Designing a minibinder for a DUF2726 domain-containing protein

The target is a DUF2726 domain-containing protein from Gammaproteobacteria, or possibly one domain of it. Its site combines an exposed strand edge, hydrophobic patches and scattered charged side chains.

Target sequence: PFFSPAERELLEMLQRTVGEQYLILPKVSVADVVEVTAIPRRAYWYQATNRIAAARFDFVLCDKNDLTPICVVNLDEPETDQDFIDQLCETVGLPQVNLTPAAARSYTDVREAIESALRP

The starting minibinder, 83 residues long: QEKIYLRPRSGASIFVREQIRLFFESNKELYEEDYDEFIELVDEYAEVERQGPGDEAKLKDLRKRIVKIFEKILKKYLKNQKQ

The predicted pose of the binder on its target:
């Protein structure tokens, strides 16, 4: 199956909590969300582009009109390269919400986590 | 620390990328007409976008239609998994 049971539960919860406001895209490559525009040293460019291509977001919330990524929602398991991914998201101003499976089953916890991440 | 200069990609590129298309292809028997429509819209969007900053009204219309059909397919997928 394309989704694990926990991923499917979170997708259903996201549809219930924010599906009217945002488009919910599953299993999105980090490379599809961010673009490297410049790196001062070429050797780091290859390394950075490879790390970006190897990483996935579990879900990305997008604006329904222009499809702009607004917020990332991940289930609990840290990416191998999470410090790097955190740096990327911070750089582009893309909030990340990381939920345990238990929190993902709670309407209140999911909605509060997303609202908190989107608060300026 | 090496500085990385980044920007967000256009959201439409997510639909052009193979990952989401493969997801729907693996389930296409359940959605045949809707899957075909989704792929046609995504391919048309990619072609218009490749031609450069041209017809924004057409791109906007295609985005709305892609979102609508994507959400329809996803809802059907989730309903079918419960049955």
């Amino acid at each position: 199956p394309f989704f694990s049971p926990a991923e499917r539960e979170l997708l259903e919860m996201l549809q219930r909590t924010v599906g009217e406001q945002y488009l919910i895209l599953p299993k999105v490559s980090v490379a599809d969300v961010v673009e490297v525009t410049a790196i001062p040293r070429r050797a780091y460019w290859y390394q950075a582009t490879n790390r970006i291509a190897a990483a996935r977001f579990d879900f990305v919330l997008c604006d329904k009109n222009d499809l702009t990524p607004i917020c990332v929602v991940n289930l609990d398991e840290p990416e191998t390269d999470q410090d790097f991914i955190d740096q990327l998201c911070e750089t582009v101003g893309l909030p990340q919400v990381n939920l345990t499976p238990a929190a993902a089953r709670s309407y209140t916890d999911v909605r509060e986590a997303i609202e908190s991440a989107l608060r300026p | 620390q090496e500085k990385i200069y980044l920007r967000p990609r256009s959201g439409a590129s997510i639909f052009v990328r193979e990952q989401i298309r493969l997801f729907f292809e693996s389930n296409k028997e359940l959605y045949e007409e809707d899957y075909d429509e989704f792929i046609e819209l995504v391919d048309e969007y990619a072609e218009v976008e490749r031609q450069g900053p041209g017809d924004e009204a057409k791109l906007k219309d295609l985005r709305k239609r892609i979102v609508k059909i994507f959400e329809k397919i996803l809802k059907k997928y989730l309903k079918n998994q419960k049955q």

All structures and binding effects here are computed estimates that experiments would have to confirm. Each round makes replacements in the parent sequence, meaning the best design so far, and is compared with it. Residues belong to the binder unless marked as the target's.

In round 1, does the E2→S/L74→I variant bind the target less well than the parent sequence?

Prediction: No, just as well, so the parent stays. E2 lies against target I39, R41 and Y44, whereas serine only grazes that region. I74 loosens the contact with target L11. Neither original side chain appears essential.

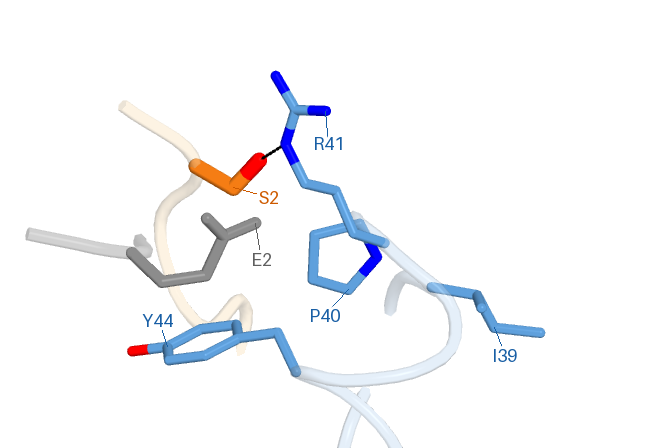
E2→S near target I39, P40, R41 and Y44, with the old side chain gray, the new one orange and target residues blue. Here and below, any dashes link polar atoms that lie close in one sampled model; the discussion ignores those that don't recur across predictions.

I'm tempted to drop K3→S/R9→P/F70→M/L74→I in round 2. Would that mean missing a better binder?

Prediction: No, drop it; binding declines. Loop residue R9 hydrogen-bonds to the backbone of target A31, V33 and V34 and forms a salt bridge with target E35. Proline, lacking both a charge and a backbone NH, keeps none of these bonds. That is the likeliest cause, since contacts at the other positions change little.

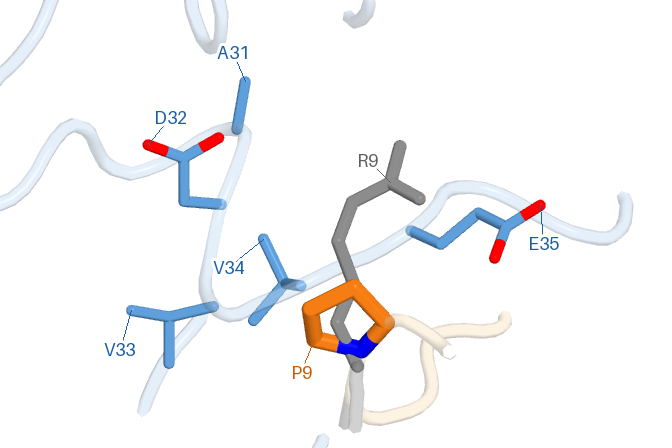
R9→P beside target A31, D32, V33, V34 and E35.

In round 3, is binding preserved, improved or reduced following F15→L/V16→M/E18→N/Q81→D?

Prediction: Improved, and all four replacements enter the parent sequence. In the first helix, position 15 switches from target L67 to L25, while the longer M16 reaches target L23, L25 and L67, where valine had no lasting contact. Neutral N18 hydrogen-bonds to target D32, an unsuitable partner for glutamate. In the third helix, D81 adds a salt bridge to target R8. Any of these may contribute.

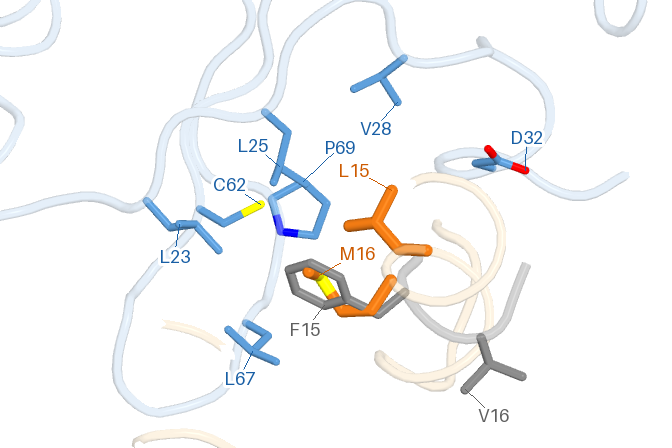
F15→L/V16→M near target L23, L25, D32 and L67, with the old binder laid onto the new pose.

In round 4, does L6→I/R7→M/P8→M/D81→E enhance affinity over the parent sequence?

Prediction: No, affinity is comparable, and the parent stays. In the binder's strand, I6 still meets target V36 and L88, and M8 finds more hydrophobic surface. M7 loses the salt bridge to target E35 but keeps the backbone pairing. E81 trades its bridge to target R8 for hydrogen bonds to the backbone of target F2 and F3. Gains and losses may cancel.

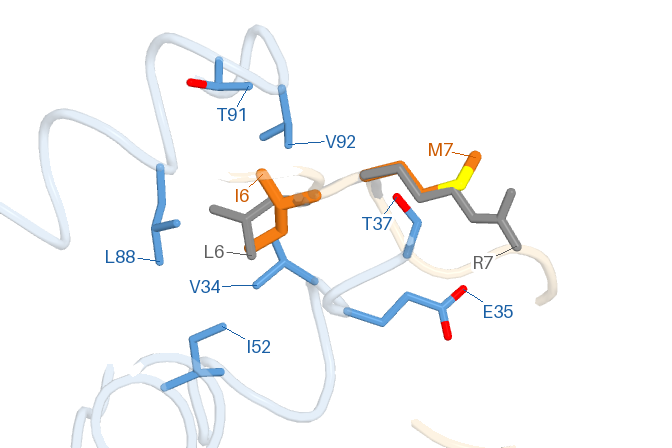
L6→I/R7→M near target V34, E35, T37 and L88.

Plainly, does R9→M/S10→N/R63→A/V67→L help or harm binding in round 5?

Prediction: It harms, and is discarded. M9 retains only a contact with target D32, and A63, in the third helix, cannot replace arginine's hydrogen bond to the backbone of target N65. The binder also shifts on the target. Either arginine may help hold it in place.

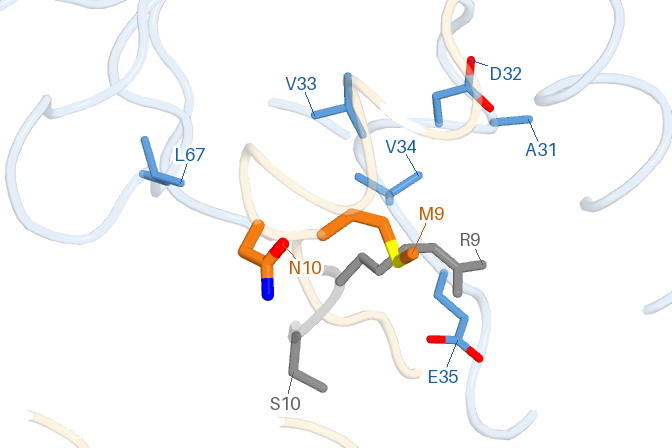
R9→M/S10→N near target A31 through E35 and L67.

In round 6, does the R7→Y/L22→I/R63→K/D81→Y variant bind less well than the parent sequence?

Prediction: Yes, less well, so the parent stays. The salt bridges from R7 to target E35 and from D81 to target R8 disappear. I22 draws back from target F2 and K27, and K63 misses the bond to target N65. Because round 4 tolerates losing both bridges, positions 22 and 63 are the stronger suspects.

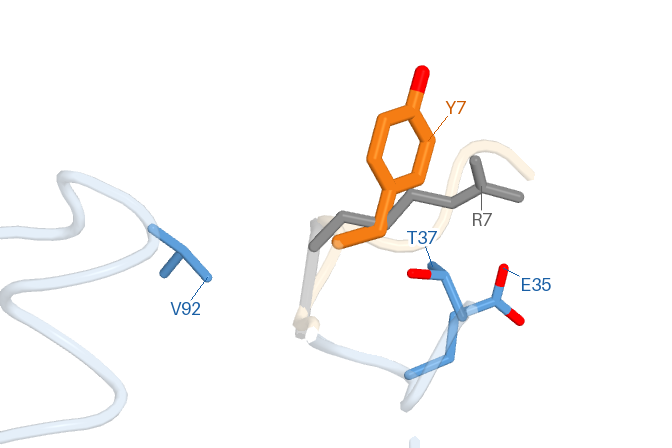
R7→Y beside target E35, T37 and V92.

Suppose I drop E71→D/L78→V in round 7. Would I miss a better binder?

Prediction: No, it binds about the same, and the parent is retained. The shorter D71 still forms a salt bridge with target K64, and V78 still rests against target L11. Preserving charge and hydrophobic character seems sufficient at these third-helix positions.

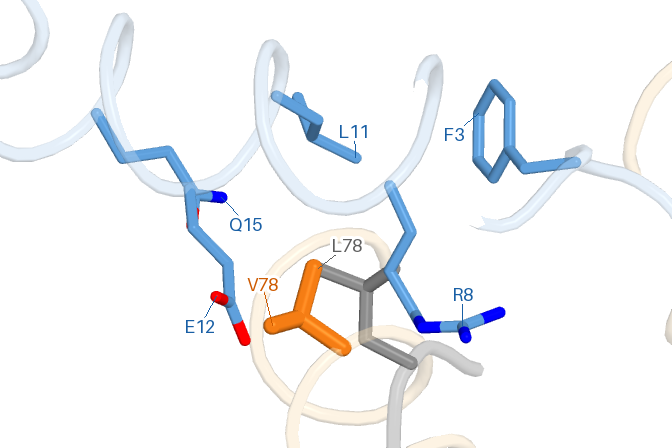
L78→V near target F3, R8, L11 and E12.

In round 8, is binding preserved, improved or reduced following Y5→F/Q19→W/R63→M/F70→E?

Prediction: Reduced, so nothing carries forward. F70 covers target L23 and L25, a nonpolar surface that charged E70 hardly reaches. W19 finds target F2 and F3 but forfeits glutamine's hydrogen bond to target P26, and M63 loses the bond to target N65. F5 keeps the backbone pairing, so the other three are likelier causes.

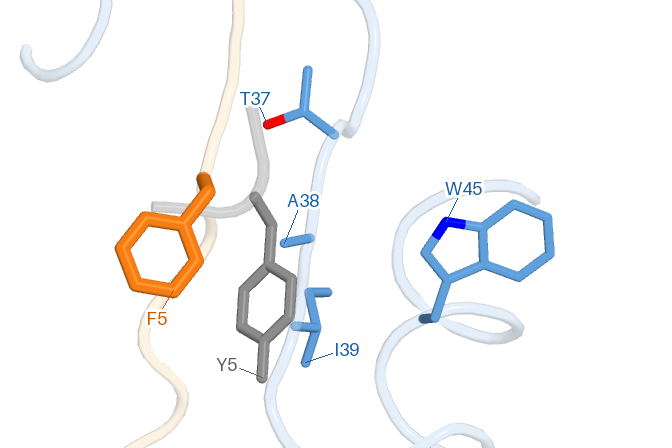
Y5→F beside target T37, A38, I39 and W45.

In round 9, does I4→A/R7→E/L15→Y/R63→W enhance affinity over the parent sequence?

Prediction: No, affinity is greatly diminished, and the parent stays. A4 makes only glancing contacts, and E7 puts a negative charge where arginine paired with target E35. Y15 leaves target L25 for D32, while the binder's N18 loses its hold on that aspartate. W63 bonds to target K64 instead of N65. Several penalties probably add up.

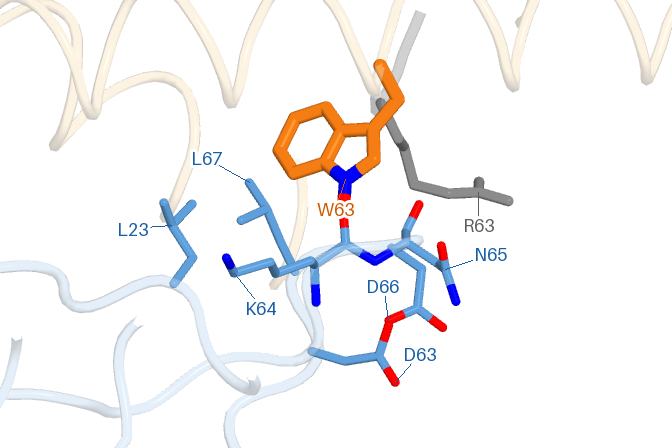
R63→W near target K64, N65, D66 and L67.

Plainly, does Y5→F/R7→M/L15→Q/F23→Y help or harm binding in round 10?

Prediction: It harms greatly, and is discarded. F5 and M7 keep their backbone pairing, and Y23 still meets target F2. Polar Q15, however, leaves target L25 for V28 and D32, and the binder's N18 again loses its hydrogen bond. The echo of round 9 points to position 15, although neither round isolates it.

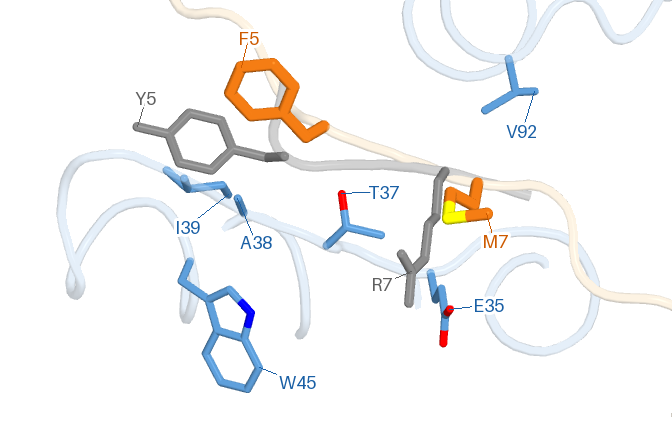
Y5→F/R7→M near target E35, T37, A38 and W45.

In round 11, does the A12→K/D81→Q variant bind less well than the parent sequence?

Prediction: No, just as well, and the parent stays. K12 keeps the contact with target L67 and extends to T68 beside it. The salt bridges from D81 to target R8 and from K82 to target E12 both vanish, suggesting that these pairs at the binder's tip matter little.

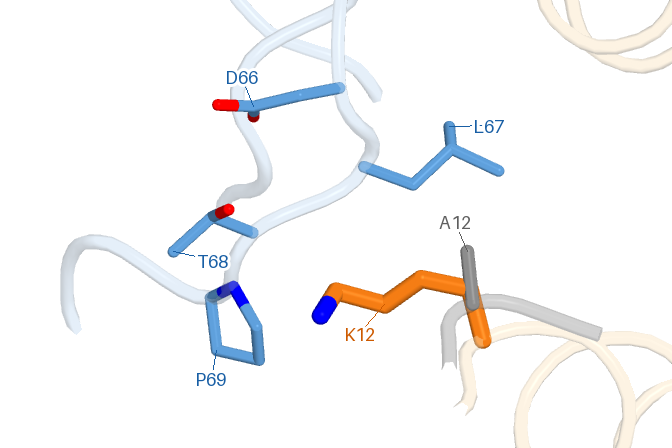
A12→K beside target D66, L67, T68 and P69.

I'm tempted to drop Y5→P/A12→P in round 12. Would that mean missing a better binder?

Prediction: Yes, keep it; it binds better and becomes the parent sequence. P5 preserves the backbone bonds to target T37, and P12 stays against target L67. Nearby, R9 gains contact with target E35, and L15 with target D32. The prolines' own contacts do not explain the gain; their rings may stiffen the loop and the start of the first helix in a suitable shape.

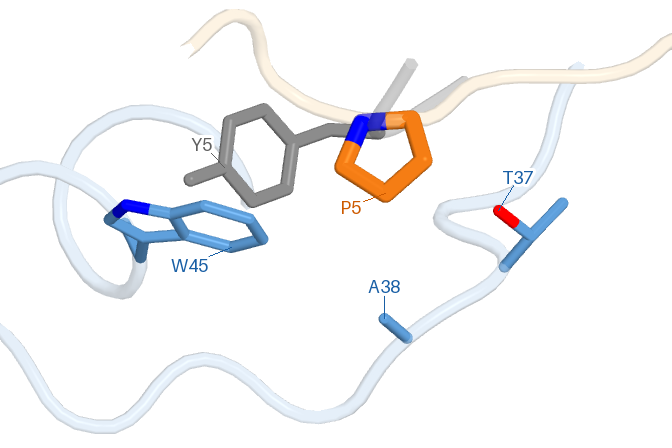
Y5→P beside target T37, A38 and W45.

In round 13, is binding preserved, improved or reduced following E2→Y/R9→K/P12→E/L78→E?

Prediction: Sharply reduced, so the parent stays. L78 nestles among target F3, R8 and L11, whereas E78 abandons them and approaches the like charge of target E12, probably causing repulsion. K9 keeps most of arginine's contacts but loses the salt bridge to target E35. Removing P12 may also cost rigidity.

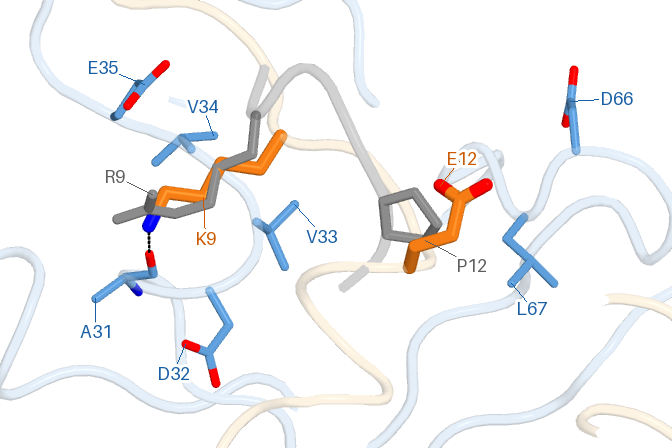
R9→K/P12→E near target A31 through E35, D66 and L67.

In round 14, does L74→I/Y77→I enhance affinity over the parent sequence?

Prediction: Yes, affinity is enhanced, and both replacements carry forward. Position 74 moves from target L11 to P26. I77 gives up tyrosine's hydrogen bond but stays against target F2 and F3, while the binder's S26 and D81 gain contacts with target F2. A closer fit around the target's N-terminus may explain the result. L74→I brings no predicted gain in round 1, so position 77 or the changed surroundings may matter.

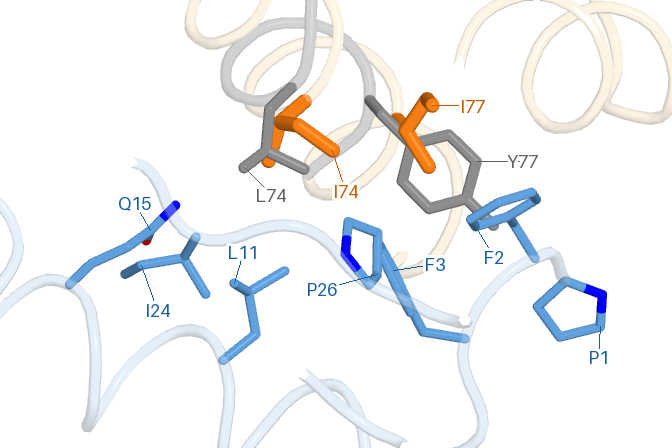
L74→I/Y77→I near target F2, F3, L11 and P26.

Plainly, does L6→E/R7→G/F70→K/I74→T help or harm binding in round 15?

Prediction: It harms severely, and is discarded. E6 and G7 make no lasting contact, erasing the packing against target V36 and L88 and the pairing with target E35. The binder's P5 also loses its pairing with target T37. Meanwhile, K70 and T74 cover less nonpolar surface. Both the strand and the third helix appear to lose their grip.

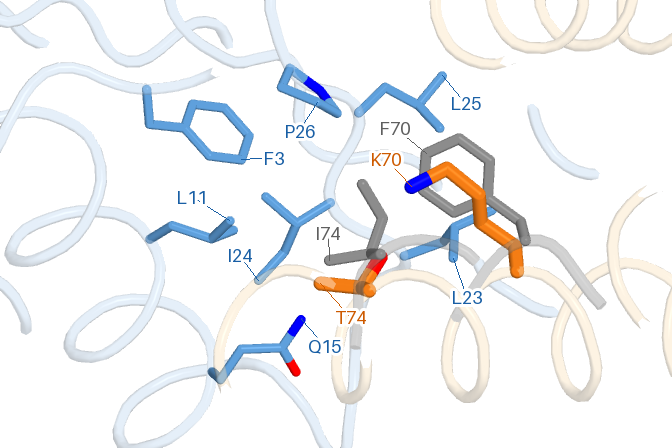
F70→K/I74→T near target L11 and L23 through P26.

In round 16, does the E2→V/P5→Q/P8→E/M16→V variant bind less well than the parent sequence?

Prediction: Yes, less well, so the parent stays. E8 loses target V92, and the shorter V16 loses target L25. The binder shifts and its strand pairing slips: Q5 now pairs with target E35, and K3 with target T37. L6 leaves its hydrophobic patch, which probably adds to the cost.

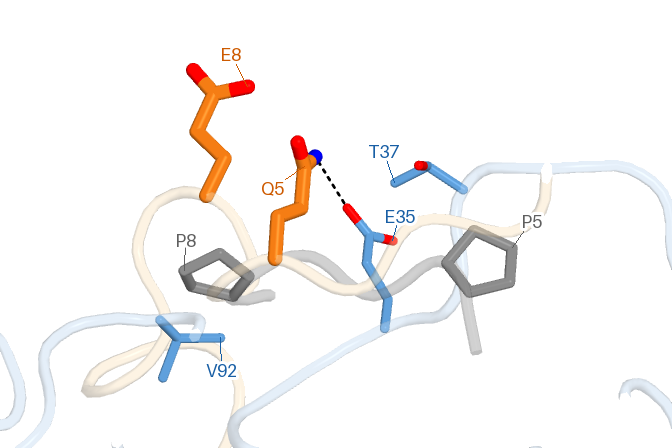
P5→Q/P8→E near target E35, T37 and V92, with the old binder laid onto the new pose.

The best design overall comes from round 14 and carries Y5→P/A12→P/F15→L/V16→M/E18→N/L74→I/Y77→I/Q81→D. It is predicted to bind far better than the starting design, and its interface is modelled with confidence.

Final sequence: QEKIPLRPRSGPSILMRNQIRLFFESNKELYEEDYDEFIELVDEYAEVERQGPGDEAKLKDLRKRIVKIFEKIIKKILKNDKQ

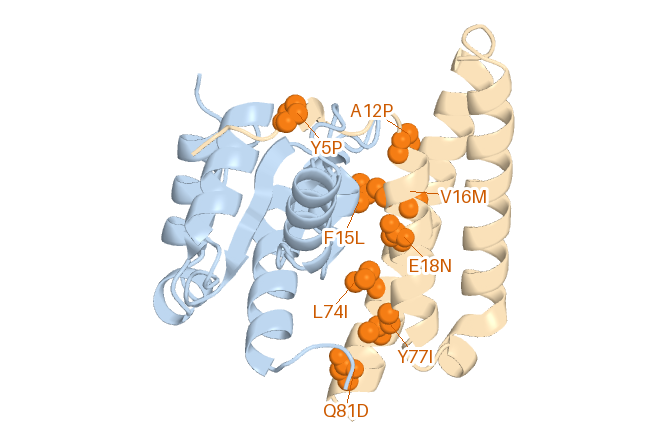
The whole final complex, with the target pale blue, the binder pale orange and side chains that differ from the start as orange spheres.

What does this target want from a binder? The predictions favor an extended segment whose backbone pairs with target E35 and T37, with nonpolar residues at binder positions 4, 6 and 8 facing target V36, F84, L88 and V92. They favor arginines at 9 and 63 that bond to the target's backbone, and prolines at 5 and 12 as a pair.

In the first helix, the favored arrangement sets L15 and M16 against target L25, with N18 and Q19 hydrogen-bonding to target D32 and P26. In the third, hydrophobic residues at 70, 74, 77 and 78 cover target L23 through P26, F2, F3 and L11. Binder positions 2 and 81 seem more forgiving.

Since replacements always come in groups, individual effects remain inferences. Still, the predictions argue against charges at binder positions 6, 8, 70 and 78, tyrosine or glutamine at 15, and any change that breaks or shifts the strand pairing.